Student: Which surface does this antibody Fv cover on its target, the molybdopterin synthase sulfur carrier subunit from Ogataea?

Target: MVAVAIEYFGPAKTYTNGVAHERVELTEPATLNTLIQHVGRSYSSEFAQYIVSSCGVVVNEDYVETERIGIEFFGKNIALQSGDVVGIIPPVSSG

Starting binder: VH: EVQLVESGGGLVQPGGSLRLSCAASGLTSSSNYRSWVRQAPGKGLEWVSVFVYRIATDNADSVKGRFTISRDNSKNTLYLQMNSLRAEDTAVYYCARYSGDQAMDVWGQGTTVTVSS VL: DIQMTQSPSSLSASVGDRVTITCRASQSIGNNLNWYQQKPGKAPKLLIYAASNLESGVPSRFSGSGSGTDFTLTISSLQPEDFAIYYCQEDGQYSYSGTFGPGTKVDIK

Co-folded model of the target and the binder:
């Protein structure tokens, strides 16, 4: 088990009903992909798709570049370790 | 310990421009989630603008189209470019950073902007 | 945008009094509410985050409670250094905005 923290910024909290951060335990191998799929099961598949298609992601405050082809490929090569902090940062809505 | 220092305030005529700076320093300082908050004389606190990890920025409706927040890519300095200034923009401008719990746990001492003829 | 109100707008109290300040959000914000103290000529200081958590270094006489739309800051025994203006702030559930309440001034009686 790999224990990570996830932080939800701004409009992401609409999908989490106001939860701003939480601790998540992941089975190995733990990757950004497995974390986002866990988020989809915990809240909604719509939220997982929103993260993959539209949100910026940081790991330990460093911006992550990853392919946004679909949830199956998102963050697949980005390994997570216990104590990592992942941030979910939606785009600004124009309105 | 993280410290924030604002600069760039001053007296400017209506319609003018100023650029405020917020320099972050400290042994463990990396402040990628910061905001500008202003306070007009004798008034309350008003959120103005936010910068979120190079990924997102947003501005209060009262300053949209006139104010732009940005960061020096290689430095811990956040900027607020203020254009088309109006008398109601007169305030002390604070820079603040957000904690992991999304509260403003570090504030600068503020820089004063006065917009008057 | 979320609108924030505070009550009362001002109050006078004596050292040792129990002081209660309320804050209301126009929509539910869960526990995403912060409290700040501001003294004249100084920057605000964080007191309470996530509605009820005491910031490190803040005296235990300060406490926060509430969730959803209604929140309370309590000072159990007012001290001379507590005379200030207190602001609540929602920390953005629907947008990146962080709207402050109008403030409550606590004056010496």
């Amino acid at each position: 088990m790999v224990a990570v923290a996830i932080e939800y910024f701004g409009p992401a909290k609409t999908y989490t009903n106001g939860v701003a951060h939480e601790r998540v335990e992941l089975t190995e191998p733990a990757t950004l992909n497995t974390l986002i799929q866990h988020v989809g099961r915990s809240y909604s598949s719509e939220f997982a798709q929103y993260i993959v298609s539209s949100c910026g992601v940081v790991v330990n405050e460093d911006y992550v570049e990853t392919e946004r082809i679909g949830i199956e490929f998102f963050g697949k090569n980005i390994a997570l370790q216990s104590g990592d902090v992942v941030g979910i940062i939606p785009p600004v809505s124009s309105g | 310990e993280v410290q924030l220092v604002e600069s760039g305030g001053g007296l400017v005529q209506p319609g003018g421009s100023l650029r405020l700076s917020c320099a972050a320093s400290g042994l463990t300082s990396s402040s990628n989630y910061r905001s500008w908050v202003r306070q007009a004389p004798g008034k309350g606190l008003e959120w103005v603008s936010v910068f979120v990890y190079r990924i997102a920025t947003d501005n209060a409706d009262s300053v949209k189209g006139r104010f732009t927040i940005s960061r020096d890519n290689s430095k811990n300095t956040l900027y607020l470019q203020m254009n088309s200034l109006r008398a109601e923009d007169t305030a002390v401008y604070y820079c603040a950073r957000y904690s992991g719990d999304q509260a403003m746990d570090v504030w600068g001492q503020g820089t004063t902007v006065t917009v008057s003829s | 945008d979320i609108q924030m109100t505070q009550s009362p707008s001002s109050l006078s109290a004596s050292v040792g009094d129990r002081v209660t300040i309320t804050c209301r959000a126009s929509q539910s914000i869960g526990n995403n509410l912060n409290w700040y103290q501001q003294k004249p000529g100084k920057a605000p200081k964080l007191l309470i985050y996530a509605a009820s958590n005491l910031e490190s270094g803040v005296p235990s006489r300060f406490s926060g409670s509430g969730s959803g739309t209604d929140f309370t800051l309590t000072i159990s025994s007012l001290q001379p250094e507590d005379f200030a203006i207190y602001y609540c702030q929602e920390d953005g559930q629907y947008s990146y905005s962080g709207t402050f309440g109008p403030g409550t001034k606590v004056d010496i009686k």

Tutor: It covers a hydrophobic patch around target Phe9, Ile89 and Pro90, bordered by polar residues including Lys13, His21 and Glu61. Numbering is sequential along each chain, with binder residues marked VH or VL. All structures and outcomes here are computed, not measured.

Student: Should VH Asp101 to Tyr be avoided?

Tutor: Not necessarily; it's predicted to be neutral. A hydrogen bond to target His21 gives way to packing against that residue, apparently an even trade. The starting design remains the incumbent.

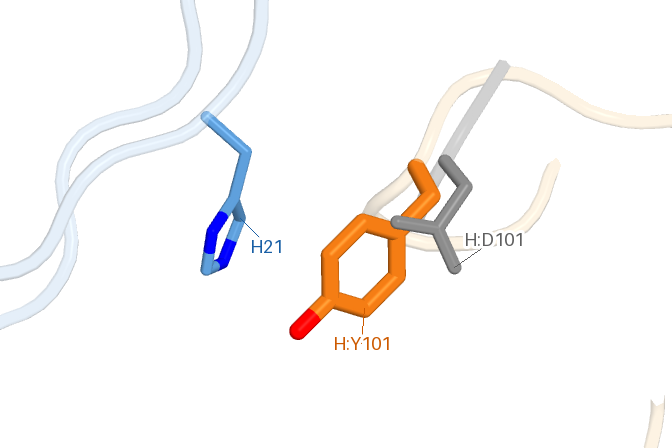
VH Asp101 to Tyr beside target His21, with the old side chain gray, the new one orange and the target's residues blue. The close-ups each come from a single predicted structure, whose polar contacts are dashed; only those that persist from model to model count as bonds in the text.

Student: Does VL Asn32 to Tyr compromise recognition?

Tutor: Yes, predicted recognition suffers badly, so Asn stays. Asn hydrogen-bonds to the backbone of target Gly18, whereas Tyr cannot be placed reliably. The ring may be too bulky here.

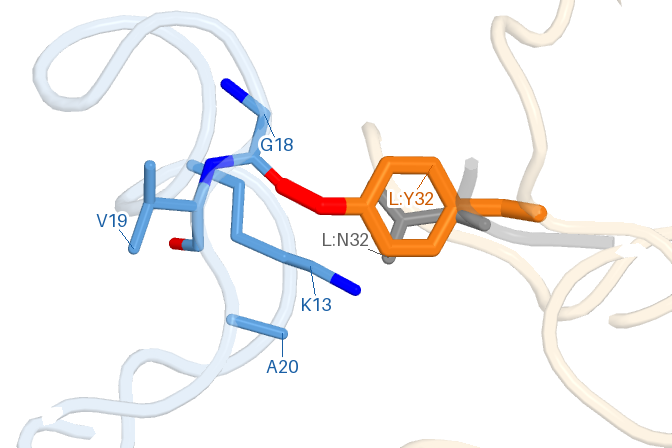
VL Asn32 to Tyr, with target Lys13, Gly18, Val19 and Ala20.

Student: What happens to binding with VL Asp91 to Glu?

Tutor: Predicted binding improves, and this candidate becomes the incumbent. Both residues hydrogen-bond to target Lys13 through their own backbone, so the contacts don't explain the gain.

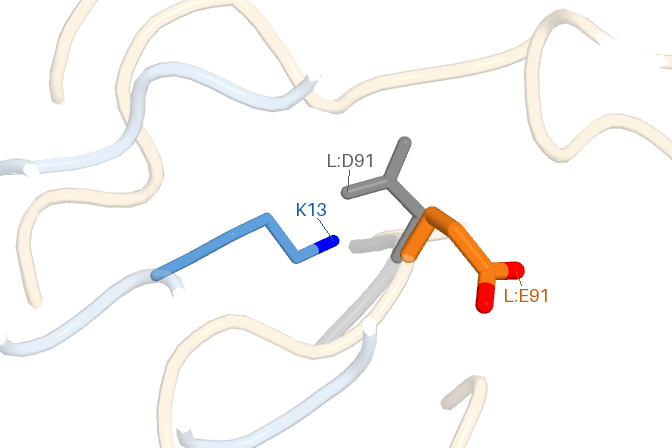
VL Asp91 to Glu, with target Lys13.

Student: Where does VH Arg54 to Asp belong: stronger binder, weaker binder or no change?

Tutor: Stronger binder, by prediction, and it is kept. Arg only grazes target Tyr63, and Asp makes no lasting contact. However, target Glu61 gains packing from VH Ser29 and a hydrogen bond from VH Tyr53, suggesting an indirect benefit.

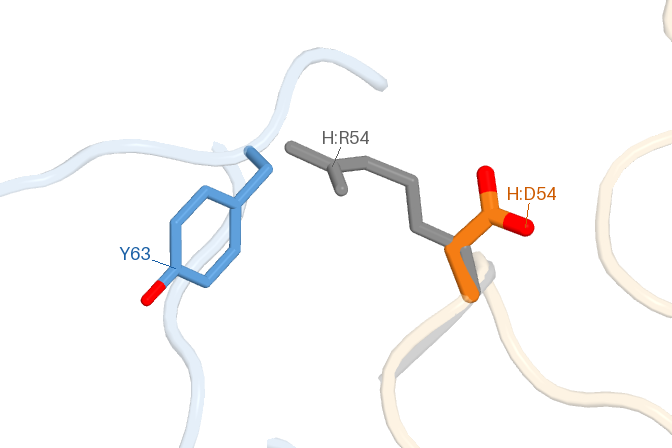
VH Arg54 to Asp, with target Tyr63.

Student: Does VL Tyr96 to Met disrupt association?

Tutor: Yes, modelled association is severely disrupted, so Tyr stays. It lies against target Phe9, Gly10, Pro11, Pro90 and Val92 and hydrogen-bonds to the Pro90 backbone. Met retains only Phe9. A flexible thioether probably cannot replace the broad ring and its hydroxyl.

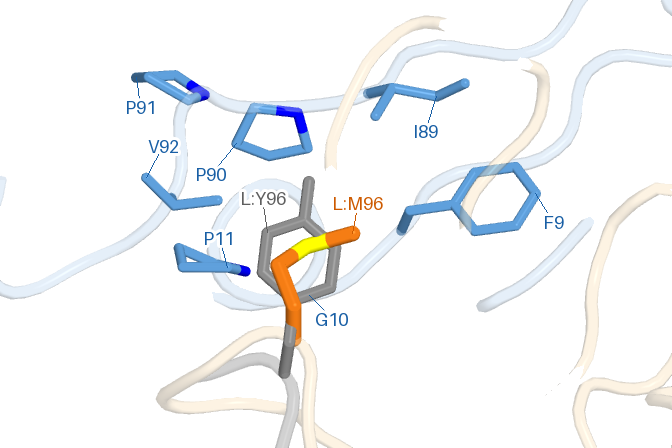
VL Tyr96 to Met, with target Phe9 through Pro11 and Ile89 through Val92.

Student: Is VH Ile55 to Val an upgrade?

Tutor: No, more of a predicted sidegrade, and the incumbent stands. Both touch target Gly56, Tyr63 and Ile89, so the extra carbon seems dispensable. Elsewhere, VL Tyr96 reaches target Ile89, while VH Tyr53 loses its hydrogen bond to target Glu61.

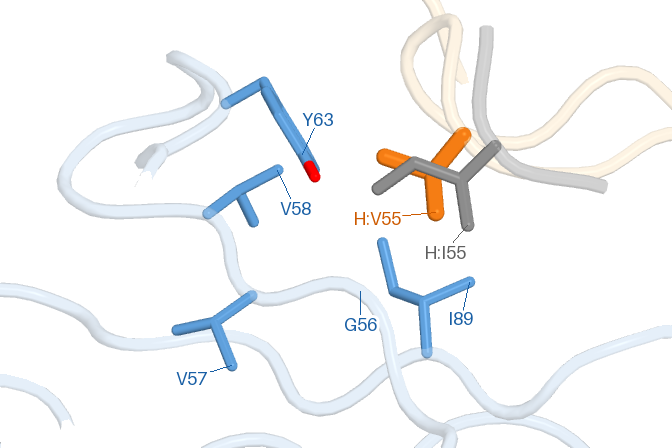
VH Ile55 to Val, with target Gly56, Tyr63 and Ile89.

Student: Should VL Gly30 to Tyr be avoided?

Tutor: No, it boosts predicted binding and is carried forward. Gly has no stable contact, while Tyr rests on target Asn17 and Gly18, probably helping by covering more of that loop. New hydrogen bonds also form, including VH Asn32 to target Glu61 and VL Gln93 to the target Lys13 backbone.

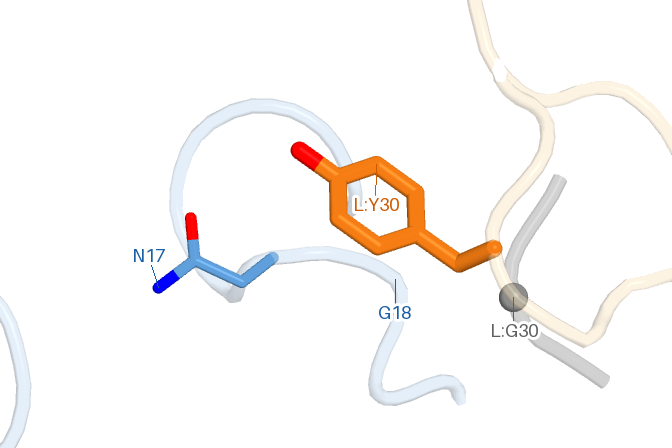
VL Gly30 to Tyr, with target Asn17 and Gly18.

Student: Does VL Gln93 to Val compromise recognition?

Tutor: No, computed recognition improves, giving a new incumbent. Val gives up that backbone hydrogen bond but still sits against target Lys13. VL Asn32 now touches and hydrogen-bonds to that lysine, and VL Tyr94 meets target Thr14. The compact side chain may let its neighbours settle closer.

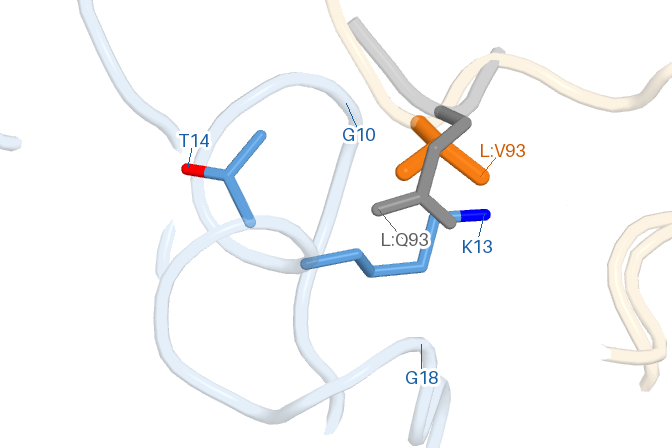
VL Gln93 to Val, with target Gly10, Lys13, Thr14 and Gly18.

Student: What happens when the binder carries VH Ser29 to Phe?

Tutor: Binding is expected to stay level, so Ser remains. Ser touches target Glu61, whereas Phe finds no steady partner, suggesting that this contact matters little.

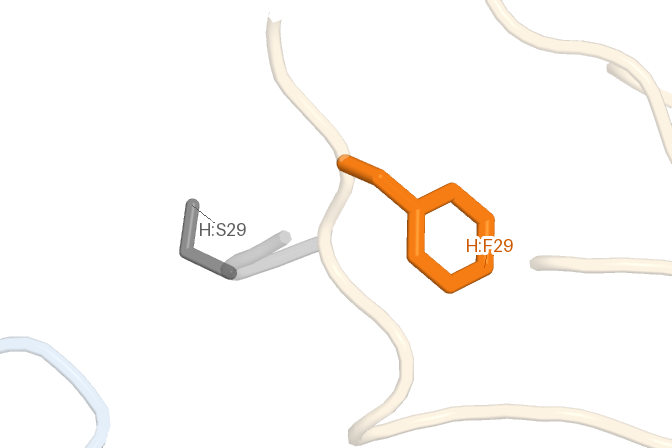
VH Ser29 to Phe, with the old binder laid onto the new pose.

Student: How would you sort VL Glu91 to Gly: stronger, weaker or no change?

Tutor: No predicted change, and Glu stays. The backbone hydrogen bond to target Lys13 survives without a side chain. Glu's earlier advantage over Asp therefore seems not to depend on its carboxylate.

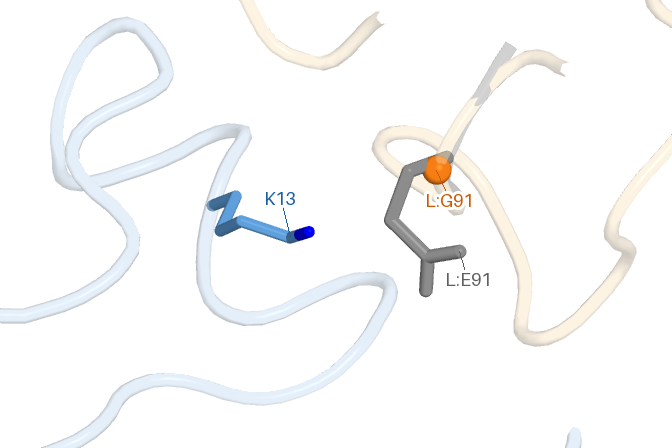
VL Glu91 to Gly, with target Lys13.

Student: Does VH Tyr53 to Phe disrupt association?

Tutor: No, modelled association is essentially unaffected, and the incumbent holds. Phe keeps the packing against target Phe9, Val58, Glu61 and Ile89, although Glu61 loses its hydrogen bonds from this position and VH Asn32. The hydroxyl appears optional.

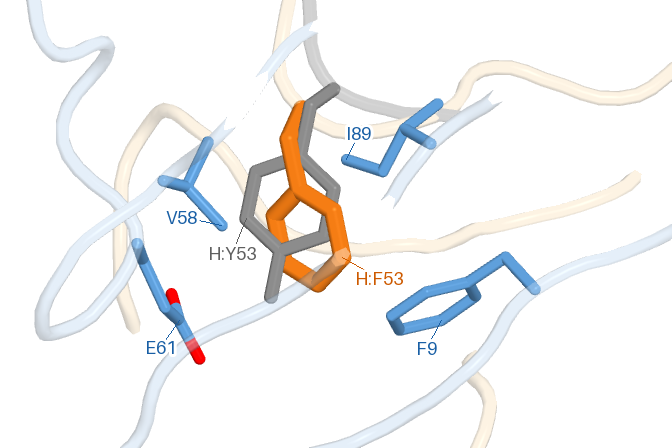
VH Tyr53 to Phe, with target Phe9, Val58, Glu61 and Ile89.

Student: Is VH Gly100 to Glu an upgrade?

Tutor: No, this candidate is a computed sidegrade and isn't adopted. Either residue merely brushes target Glu7 and His21, so the added acid apparently finds little to engage.

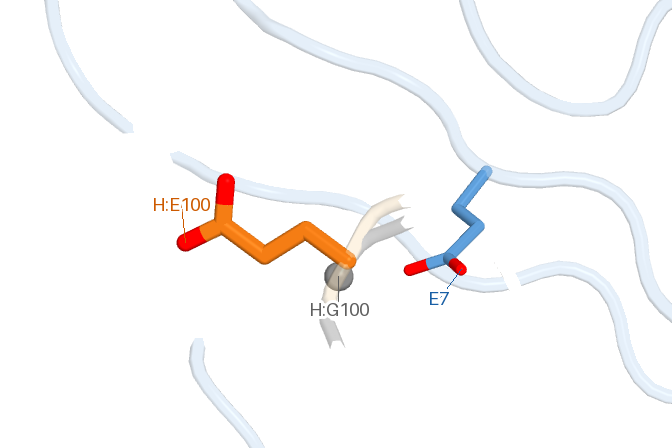
VH Gly100 to Glu, with target Glu7.

Student: Should VH Thr57 to Asn be avoided?

Tutor: Not necessarily; the prediction is neutral, and Thr stays. Both small polar residues only skim target Val92. VH Gln102 gains contact with target Ala20 while VH Asn32 loses its bond to target Glu61, perhaps cancelling out.

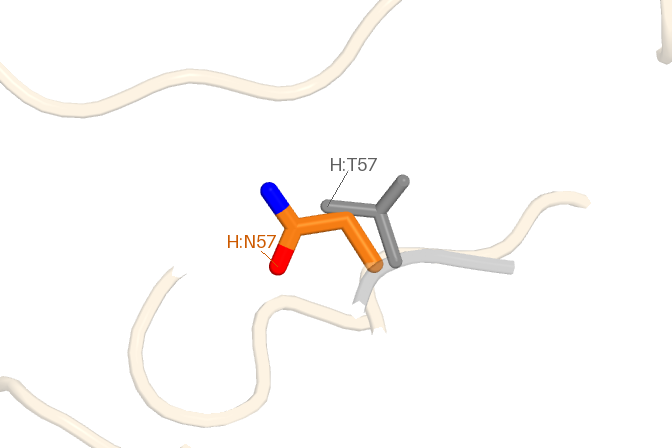
VH Thr57 to Asn in close-up.

Student: Does VH Tyr33 to Lys compromise recognition?

Tutor: Yes, predicted recognition is compromised, so Tyr stays. Lys still touches target Phe9, but probably suits it less than an aromatic ring does. VH Gln102 also loses hydrogen bonds to target Lys13 and the Tyr8 backbone. VH Asp101 trades its bond to target His21 for Phe9 packing and a Lys13 salt bridge, apparently too little to compensate.

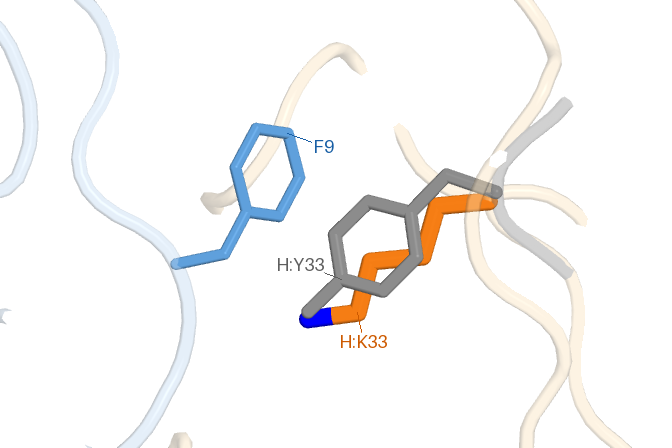
VH Tyr33 to Lys, with target Phe9.

Student: What happens to binding with VH Ser29 to Asp?

Tutor: Predicted binding stays level, and the substitution isn't kept. Like Ser, Asp touches target Glu61. This brings two negative charges close together, with no evident cost.

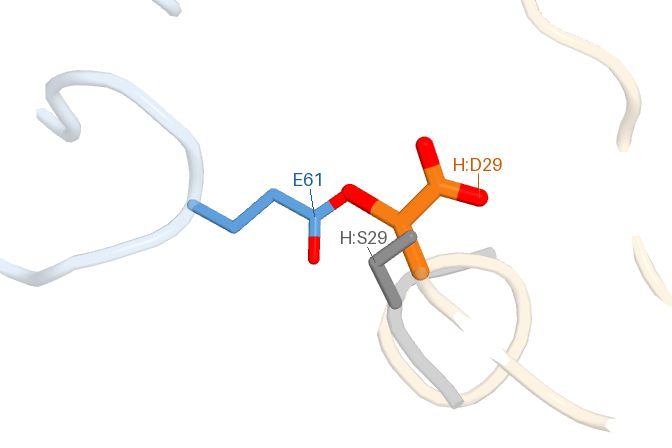
VH Ser29 to Asp, with target Glu61.

Student: Which design is best overall?

Tutor: The incumbent combining VH Arg54 to Asp with VL Gly30 to Tyr, Asp91 to Glu and Gln93 to Val. It is predicted to be far better than the start, with a confidently modelled interface.

Final binder: VH: EVQLVESGGGLVQPGGSLRLSCAASGLTSSSNYRSWVRQAPGKGLEWVSVFVYDIATDNADSVKGRFTISRDNSKNTLYLQMNSLRAEDTAVYYCARYSGDQAMDVWGQGTTVTVSS VL: DIQMTQSPSSLSASVGDRVTITCRASQSIYNNLNWYQQKPGKAPKLLIYAASNLESGVPSRFSGSGSGTDFTLTISSLQPEDFAIYYCQEEGVYSYSGTFGPGTKVDIK

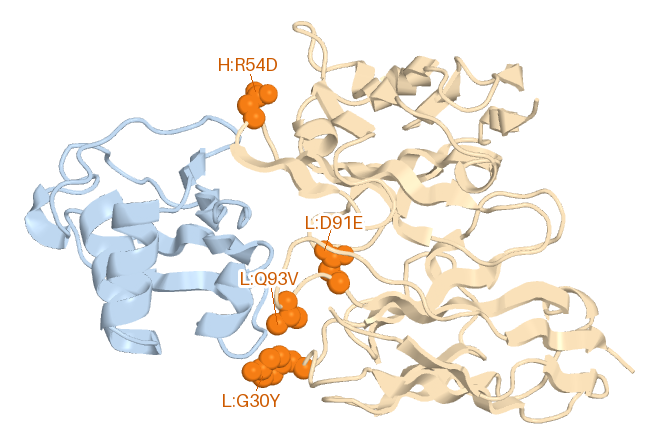
The whole final complex, with the target pale blue, the binder pale orange and side chains that differ from the start as orange spheres.

Student: So what does this target want from a binder?

Tutor: The predictions favor aromatic rings around target Phe9: VH Tyr33 and especially VL Tyr96. Nearby, VH position 53 accepts Tyr or Phe, and VH position 55 accepts Ile or Val.

Around target Lys13 and Gly18, they favor Tyr at VL position 30, small polar Asn at 32 and compact Val at 93. VL position 91 bonds through its backbone, with Glu or Gly preferred to Asp. At VH position 54, Asp is favored over Arg, probably indirectly.

VH positions 29, 57, 100 and 101 tolerate the substitutions tried, without predicted gain. The changes to avoid are a bulky ring at VL position 32 and replacing the rings of VL Tyr96 and VH Tyr33 with flexible Met and Lys, respectively.